The target is the transcriptional regulator LmrA/YxaF-like C-terminal domain-containing protein from Shimia abyssi.

Target sequence (residues cited without a prefix): MVLDHVDRWFEQNIFAVLEGGNPALAIETMFASVTEYFQSGGRICLVGIFALDATRDHFSDQIAGYFDRWLDSLATCLVCQGFSENCAQIISTQVVAMIQGAIILARATGDAGHFFGAVTQAGKRLCRRSE

Starting antibody Fv (heavy H: and light L:, each numbered sequentially): VH: QVQLQQSGAELVKPGASVKLSCKASGYDIIDDSIYWVKQRPGQGLEWIGEINPYKGKTNFNEKFKSKATLTVDKSSSTAYMQLSSLTSEDSAVYYCTRGLVFDYWGQGTLVTVSA VL: DIQMTQSPASLSVSVGETVTITCRASENIGYSLAWYQQKQGKSPQLLVYAASKLADGVPSRFSGSGSGTQYSLKINSLQSEDFGSYYCQHYRSRTRTFGGGTKLEIK

Structure prediction before any mutation:
Amino acid sequence: MVLDHVDRWFEQNIFAVLEGGNPALAIETMFASVTEYFQSGGRICLVGIFALDATRDHFSDQIAGYFDRWLDSLATCLVCQGFSENCAQIISTQVVAMIQGAIILARATGDAGHFFGAVTQAGKRLCRRSE
Amino acid sequence: QVQLQQSGAELVKPGASVKLSCKASGYDIIDDSIYWVKQRPGQGLEWIGEINPYKGKTNFNEKFKSKATLTVDKSSSTAYMQLSSLTSEDSAVYYCTRGLVFDYWGQGTLVTVSA
Amino acid sequence: DIQMTQSPASLSVSVGETVTITCRASENIGYSLAWYQQKQGKSPQLLVYAASKLADGVPSRFSGSGSGTQYSLKINSLQSEDFGSYYCQHYRSRTRTFGGGTKLEIK
């Protein structure tokens, strides 16, 4: 039941975009999808919080699977844009960690600026390399 | 320029093991994973598995998980694949290739398993 | 596993003709599709990745297209060096599957 919600969120906002979309636009579209879902007040963007929760072991294999696939699909898009595999994996880790951390900061402080500021900076860095 | 130089042809007996090498040059081996591909005579291509030299992590086609062992020696920039318990079905050309989209290939190593 | 169905299995054509080879995935693989060329007795070489992006040094007479489950490789104005075998391959997620190949022979 909880995993059905998490599965749908990842498929709609992450996997459909990064794996099914045009690689040239996939990362930008992913940021837009995550941003839209954050603004709608959706609770599924709290998956990173569940990974840190005391119930983490209950869902650990499934949650790890979603994050592993997110990292892999994002790195694939970056490799197709010309990054080395290792560099793409490092950047993917930074982006996913940034999204999760920015959501946590925005919700904990009540200041959505933490989320929008982080996503804007990530977009500027990655869009500069789309030549 | 990127090159993957593979070891020479092997003639081995059923039941033996063989260790194939793939030496990378022209780039830093930790930048990209090394992938291995099998091609039997007159047949198509089949992915065996991969090794990430930075993390040492492997990922296998389930068909080959008990057949192949992948290692890397970063200091010599060389990846290795060991094939165990050889049978005639293992007679093939084995390629190493670099990167998620297989942009550079070794020349291949012919393995012949013959009684 | 995602299966890749490639057609035709073989094709006899003349220099100067235009050829289309198709590849179908058993499920949606988006743009995670590559094409390789293998000349007789040689290693495969990357032609196309991301369904439509040409690898460095590949002549512009080659083009890839498609998304989702249906993909094509087109070769315009065939040259004598284009004869050989062609393979599609998906690289979605953790698995990789090659198509069965297309042998392109001189007529």

All structures and binding effects described here are computed predictions, and none has been measured.

## Step 1: L:S93A

L:S93A is predicted to be neutral relative to the starting design, our first reference. This CDR-L3 serine only grazes E19 and R69, and alanine makes no lasting contact with the target. The hydroxyl appears to contribute little, and the reference stays as it is.

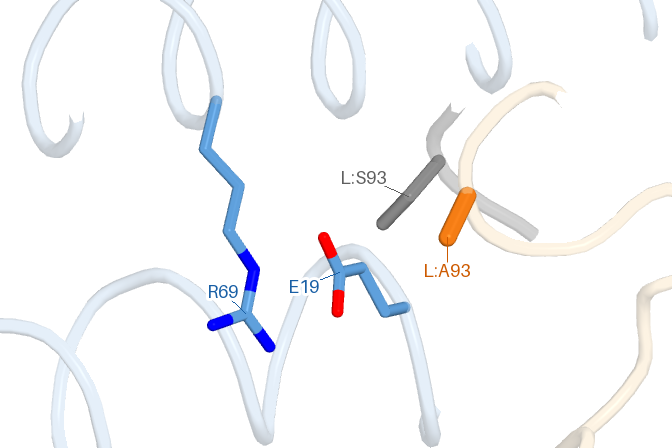
L:S93A near E19 and R69, with the old side chain in gray, the new one in orange and target residues in blue. These views use one predicted model apiece and draw its polar contacts as dashes; a bond that most other predictions lack is treated as absent in the text.

## Step 2: L:Y31R

L:Y31R is predicted to be strongly deleterious. In CDR-L1, the tyrosine rests against G20, G21, N22 and P23, where a target helix runs into a loop. With arginine, the complex cannot be placed reliably. Glycine and proline offer a surface suited to a flat ring, and a flexible, charged side chain is probably a poor substitute. The tyrosine stays.

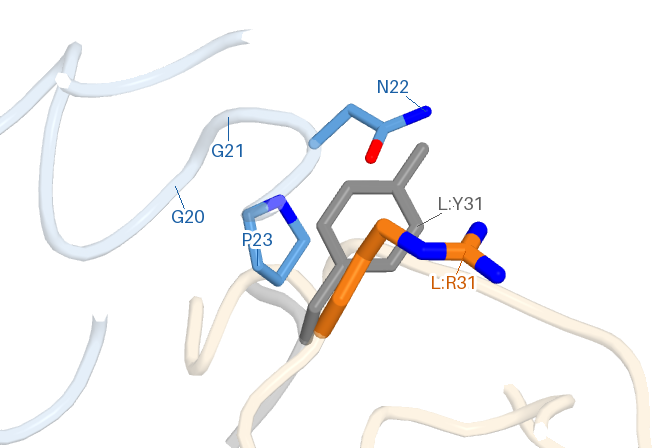
L:Y31R laid onto the earlier design's pose, beside G20, G21, N22 and P23.

## Step 3: H:V101L

The prediction for H:V101L is strongly beneficial. Valine at this CDR-H3 position has no stable contact with the target, whereas leucine lies against V79 and C80. Its extra carbon likely gives it the reach to cover this hydrophobic part of the helix. L:R92 also gains packing against E19, its salt-bridge partner. This design becomes the reference.

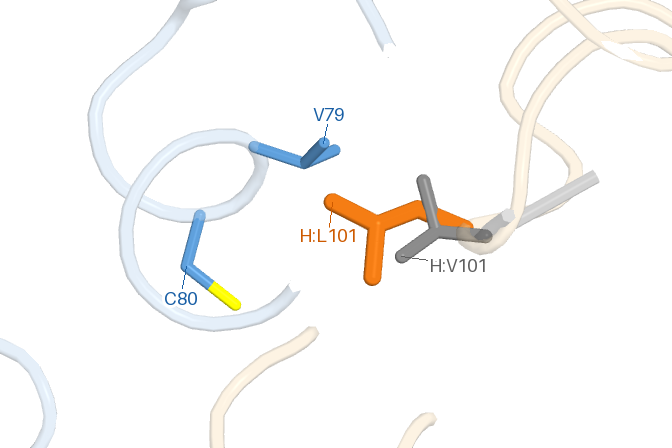
H:V101L with target residues V79 and C80.

## Step 4: H:D32S + H:L100Y

Together, H:D32S + H:L100Y are predicted to be strongly deleterious. H:D32 in CDR-H1 touches E85 and hydrogen bonds to its backbone, despite their like charges. H:L100 in CDR-H3 sits against T76, V79 and E85, and its backbone bonds to E85.

The variant has no dependable binding geometry. Serine may give up a useful hydrogen bond, or tyrosine may be too bulky for the leucine's space, but the effects cannot be separated. Neither replacement is kept.

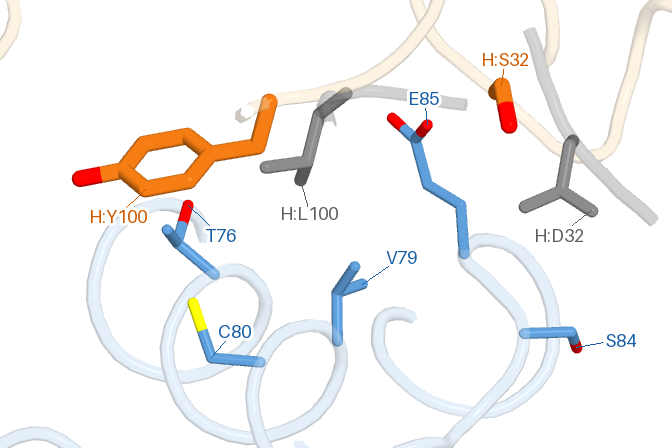
H:D32S + H:L100Y with T76, V79, C80, S84 and E85.

## Step 5: H:Y35F + L:R92D

H:Y35F + L:R92D is predicted to be a strongly deleterious pair. In the reference, H:Y35 of CDR-H1 hydrogen bonds to E85, while L:R92 of CDR-L3 forms a salt bridge with E19, though it also lies near the positive R69.

No convincing arrangement emerges for the variant. Phenylalanine lacks the bonding hydroxyl, and aspartate would face E19 with a matching charge, so either could be responsible. The reference is unchanged.

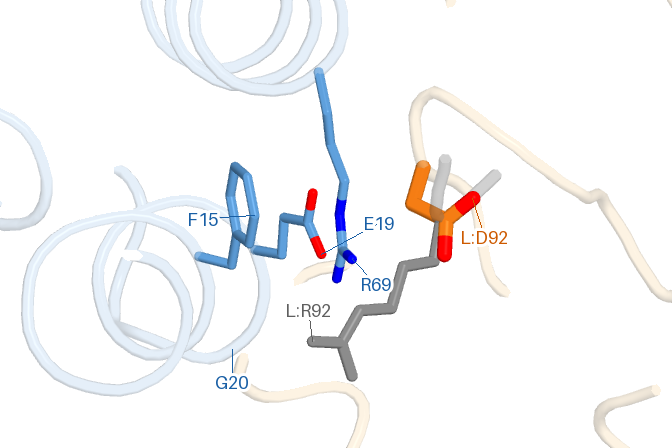
L:R92D with F15, E19, G20 and R69.

## Step 6: H:Y35E + L:R92D

Combining H:Y35E + L:R92D is predicted to be deleterious. Glutamate puts a negative charge beside E85 where tyrosine supplies a hydrogen bond, and L:D92 makes no stable contact in place of the E19 salt bridge. The H:N52 bond to Q89 and the L:Y91 contact with T76 also disappear, while L:S93 picks up D72.

Adding acids opposite two target glutamates is a plausible cause. The contacts do not explain why this pair fares less badly than the previous one. It is also set aside.

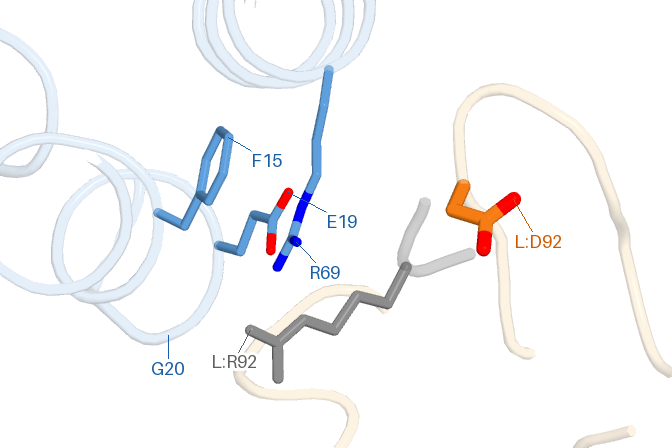
L:R92D from the pair with H:Y35E, shown with F15, E19, G20 and R69.

## Step 7: L:G30D + L:Y31F

A deleterious effect is predicted for L:G30D + L:Y31F. The CDR-L1 glycine just brushes E19 and G20, while aspartate presses against both, bringing its charge close to E19. Phenylalanine contacts G20 and G21, where the reference tyrosine covers G21, N22 and P23.

Across the interface, H:D32 gains contact with S84, but hydrogen bonds are lost from H:S33 and H:L100 to E85, and from H:N52 to Q89. Repulsion at E19 might shift the whole Fv, although this step alone cannot assign the cause. The pair is not carried forward.

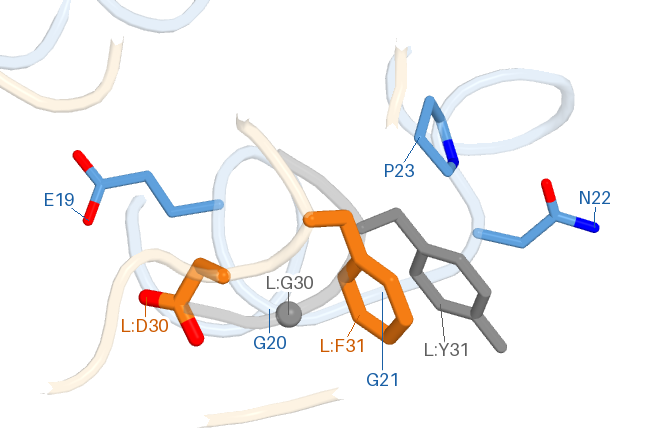
L:G30D + L:Y31F with E19, G20, G21, N22 and P23.

## Step 8: L:Y31F

On its own, L:Y31F is predicted to be beneficial. The residue moves from the G21 to P23 loop surface to a position against E19, P23, T76, C77 and C80, and forms a backbone-to-backbone hydrogen bond with E19. H:Y35 also gains packing on E85.

Without a hydroxyl to keep solvated, the ring can presumably settle between the helices. The result also points to L:G30D as the liability in step 7. L:F31 enters the reference.

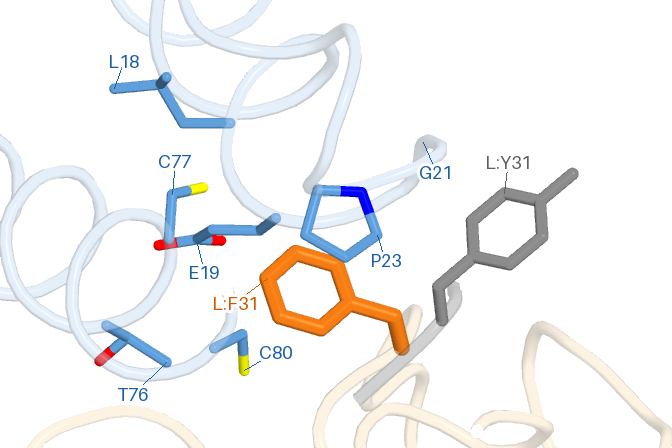
L:Y31F with L18, E19, G21, P23, T76, C77 and C80.

## Step 9: H:L101S + L:F31Y

H:L101S + L:F31Y is predicted to be strongly deleterious. The reference has H:L101 against V79 and L:F31 in its new site, whereas the variant yields no trustworthy model of the complex.

Both replacements bring a hydroxyl to a largely nonpolar contact. Restoring tyrosine undoes the previous gain, and serine is probably too short and polar to cover V79, though its share is unknown. Leucine and phenylalanine stay.

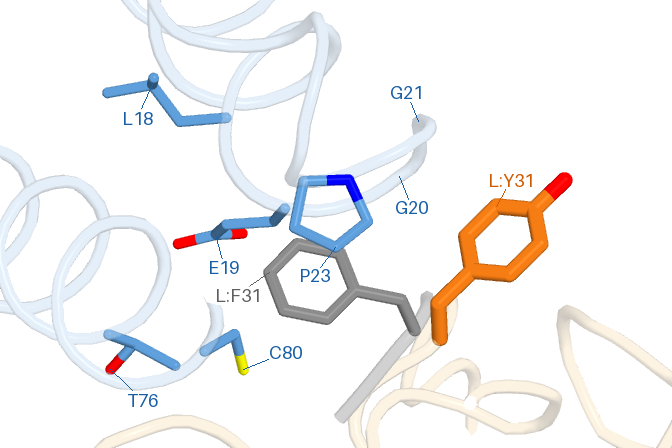
L:F31Y laid onto the earlier design's pose, with L18, E19, G20, G21, P23, T76 and C80.

## Step 10: H:Y35M + L:F31S

For H:Y35M + L:F31S, the predicted effect is deleterious. Methionine keeps neither the tyrosine's hydrogen bond nor its packing with E85. L:S31 retains the backbone bond to E19 and adds a bond to the G21 backbone, but gives up the ring's packing from E19 through C80. The H:L100 backbone bond to E85 is lost too.

The new polar contact apparently cannot offset these combined losses, and the reference stands.

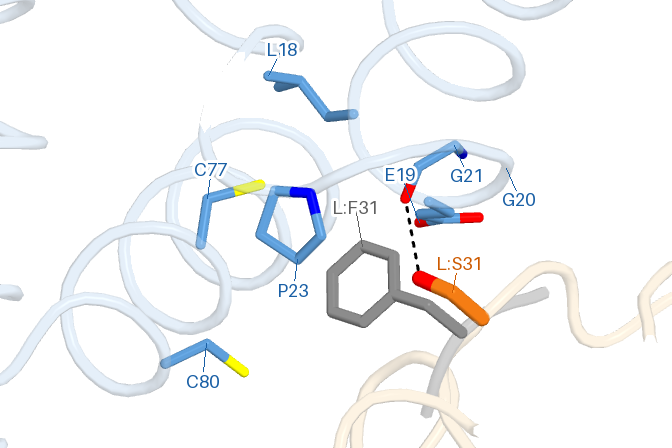
L:F31S with L18, E19, G20, G21, P23, C77 and C80.

## Step 11: H:G56D

H:G56D is predicted to be neutral. Neither glycine nor aspartate at this CDR-H2 position engages the target, which may be why an added acid is tolerated here. Nearby, H:I30 and H:N52 gain hydrogen bonds to N86, and H:Y54 reaches I90. These additions bring no clear advantage, so the glycine remains.

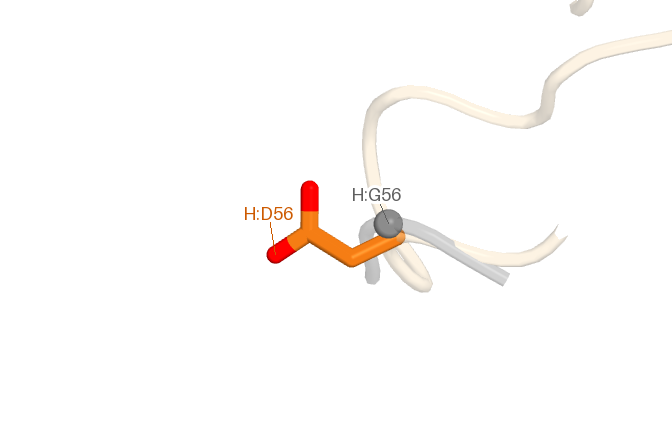
H:G56D, with no target residue close enough to be drawn.

## Step 12: H:D31K + H:L100V

The replacements H:D31K + H:L100V are jointly predicted to be strongly deleterious. H:D31 in CDR-H1 rests on S84 and pairs its backbone with those of E85 and N86. H:L100 touches T76 and E85, with a backbone bond to the latter.

The variant's placement is too uncertain to read contacts from. Lysine could disturb the close backbone pairing, and the shorter, beta-branched valine could fit poorly against the helix. Neither is tested alone, and neither is kept.

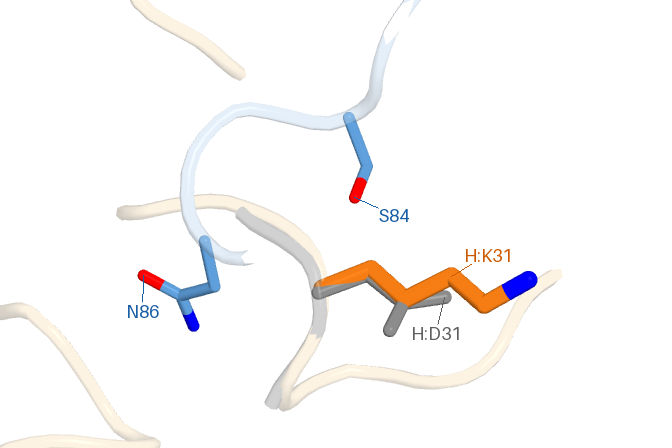
H:D31K with S84 and N86.

## Step 13: H:N52Q + L:R94K

H:N52Q + L:R94K is predicted to be beneficial. H:N52 in CDR-H2 hydrogen bonds to Q89, and L:R94 in CDR-L3, salt-bridged to D72 at the start, now only skims it. Neither new side chain holds a contact with the target.

The gains are elsewhere: H:D31 adds a hydrogen bond to N86, and H:Y54 bonds to and packs against E85. Meanwhile H:Y35 lets go of E85, and L:F31 loses C80. The benefit may come from this rearrangement, but the contacts do not settle it, and neither replacement can be credited alone. Both join the reference.

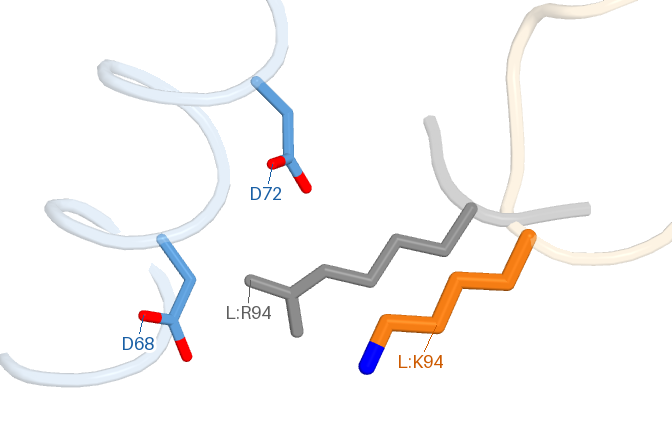
L:R94K with D68 and D72.

## Step 14: H:G99N

The prediction for H:G99N is neutral. Glycine in CDR-H3 is at the edge of contact with E85, while asparagine packs against it, and L:Y91 gains contact with C80. There seems to be room for the amide, but it makes no hydrogen bond to the target. The reference keeps its glycine.

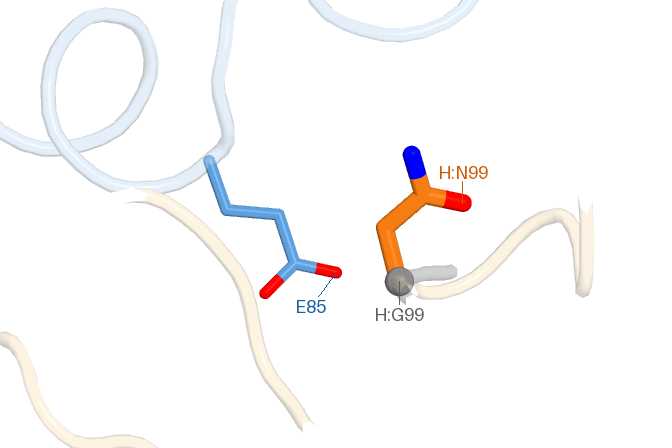
H:G99N beside E85.

## Step 15: H:S33Y

H:S33Y is predicted to be deleterious. This CDR-H1 serine bonds to E85 through both backbone and side chain. Tyrosine keeps the backbone bond, packs against E85 and Q89, and hydrogen bonds to Q89, but loses the side-chain bond to E85.

H:Y35 returns to E85 and L:K94 touches D72, while the H:D31 and H:Y54 contacts gained in step 13 vanish. The bulky ring likely disrupts that arrangement, so serine is retained.

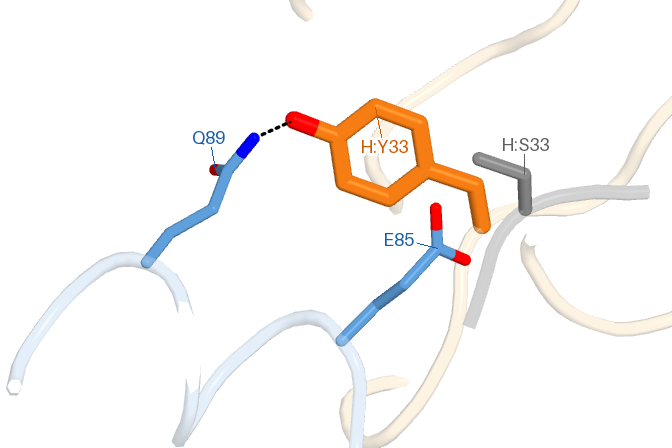
H:S33Y with E85 and Q89.

## What the predictions favor

The best design carries H:V101L + H:N52Q + L:Y31F + L:R94K. It has a confidently modelled interface and is predicted to be much better than the start.

Final sequences: VH: QVQLQQSGAELVKPGASVKLSCKASGYDIIDDSIYWVKQRPGQGLEWIGEIQPYKGKTNFNEKFKSKATLTVDKSSSTAYMQLSSLTSEDSAVYYCTRGLLFDYWGQGTLVTVSA VL: DIQMTQSPASLSVSVGETVTITCRASENIGFSLAWYQQKQGKSPQLLVYAASKLADGVPSRFSGSGSGTQYSLKINSLQSEDFGSYYCQHYRSKTRTFGGGTKLEIK

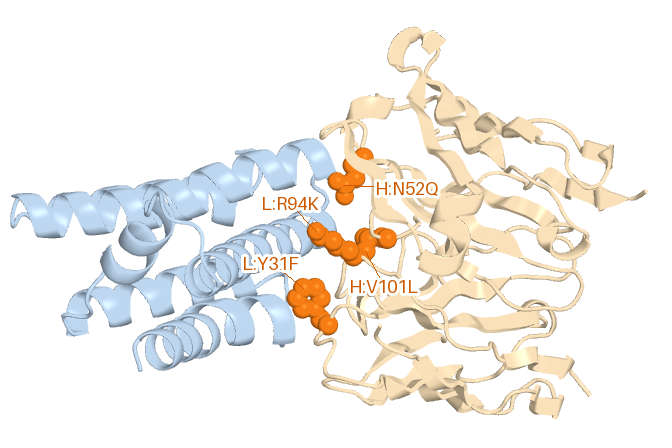
The final complex, with the target in pale blue, the binder in pale orange and side chains that differ from the start as orange spheres.

Along the T76 to C80 helix, the predictions favor hydrophobic side chains with enough reach. The clearest cases are leucine at H:101 against V79 and phenylalanine at L:31 among E19, P23, T76 and C77. H:L100, L:Y49 and L:Y91 complete this surface, although their individual contributions are untested.

Around S84, E85 and N86, they favor preserving the hydrogen-bond network of H:D31, H:D32, a small H:S33, H:Y54 and the H:L100 backbone. At E19, they support keeping the positive L:R92, although it is only ever replaced in pairs.

The changes to avoid are acids close to E19 or E85 beyond those already present, polar or charged side chains at L:31, and a bulky ring at H:33. Extra contacts alone are a poor guide, especially when they displace existing hydrogen bonds around E85.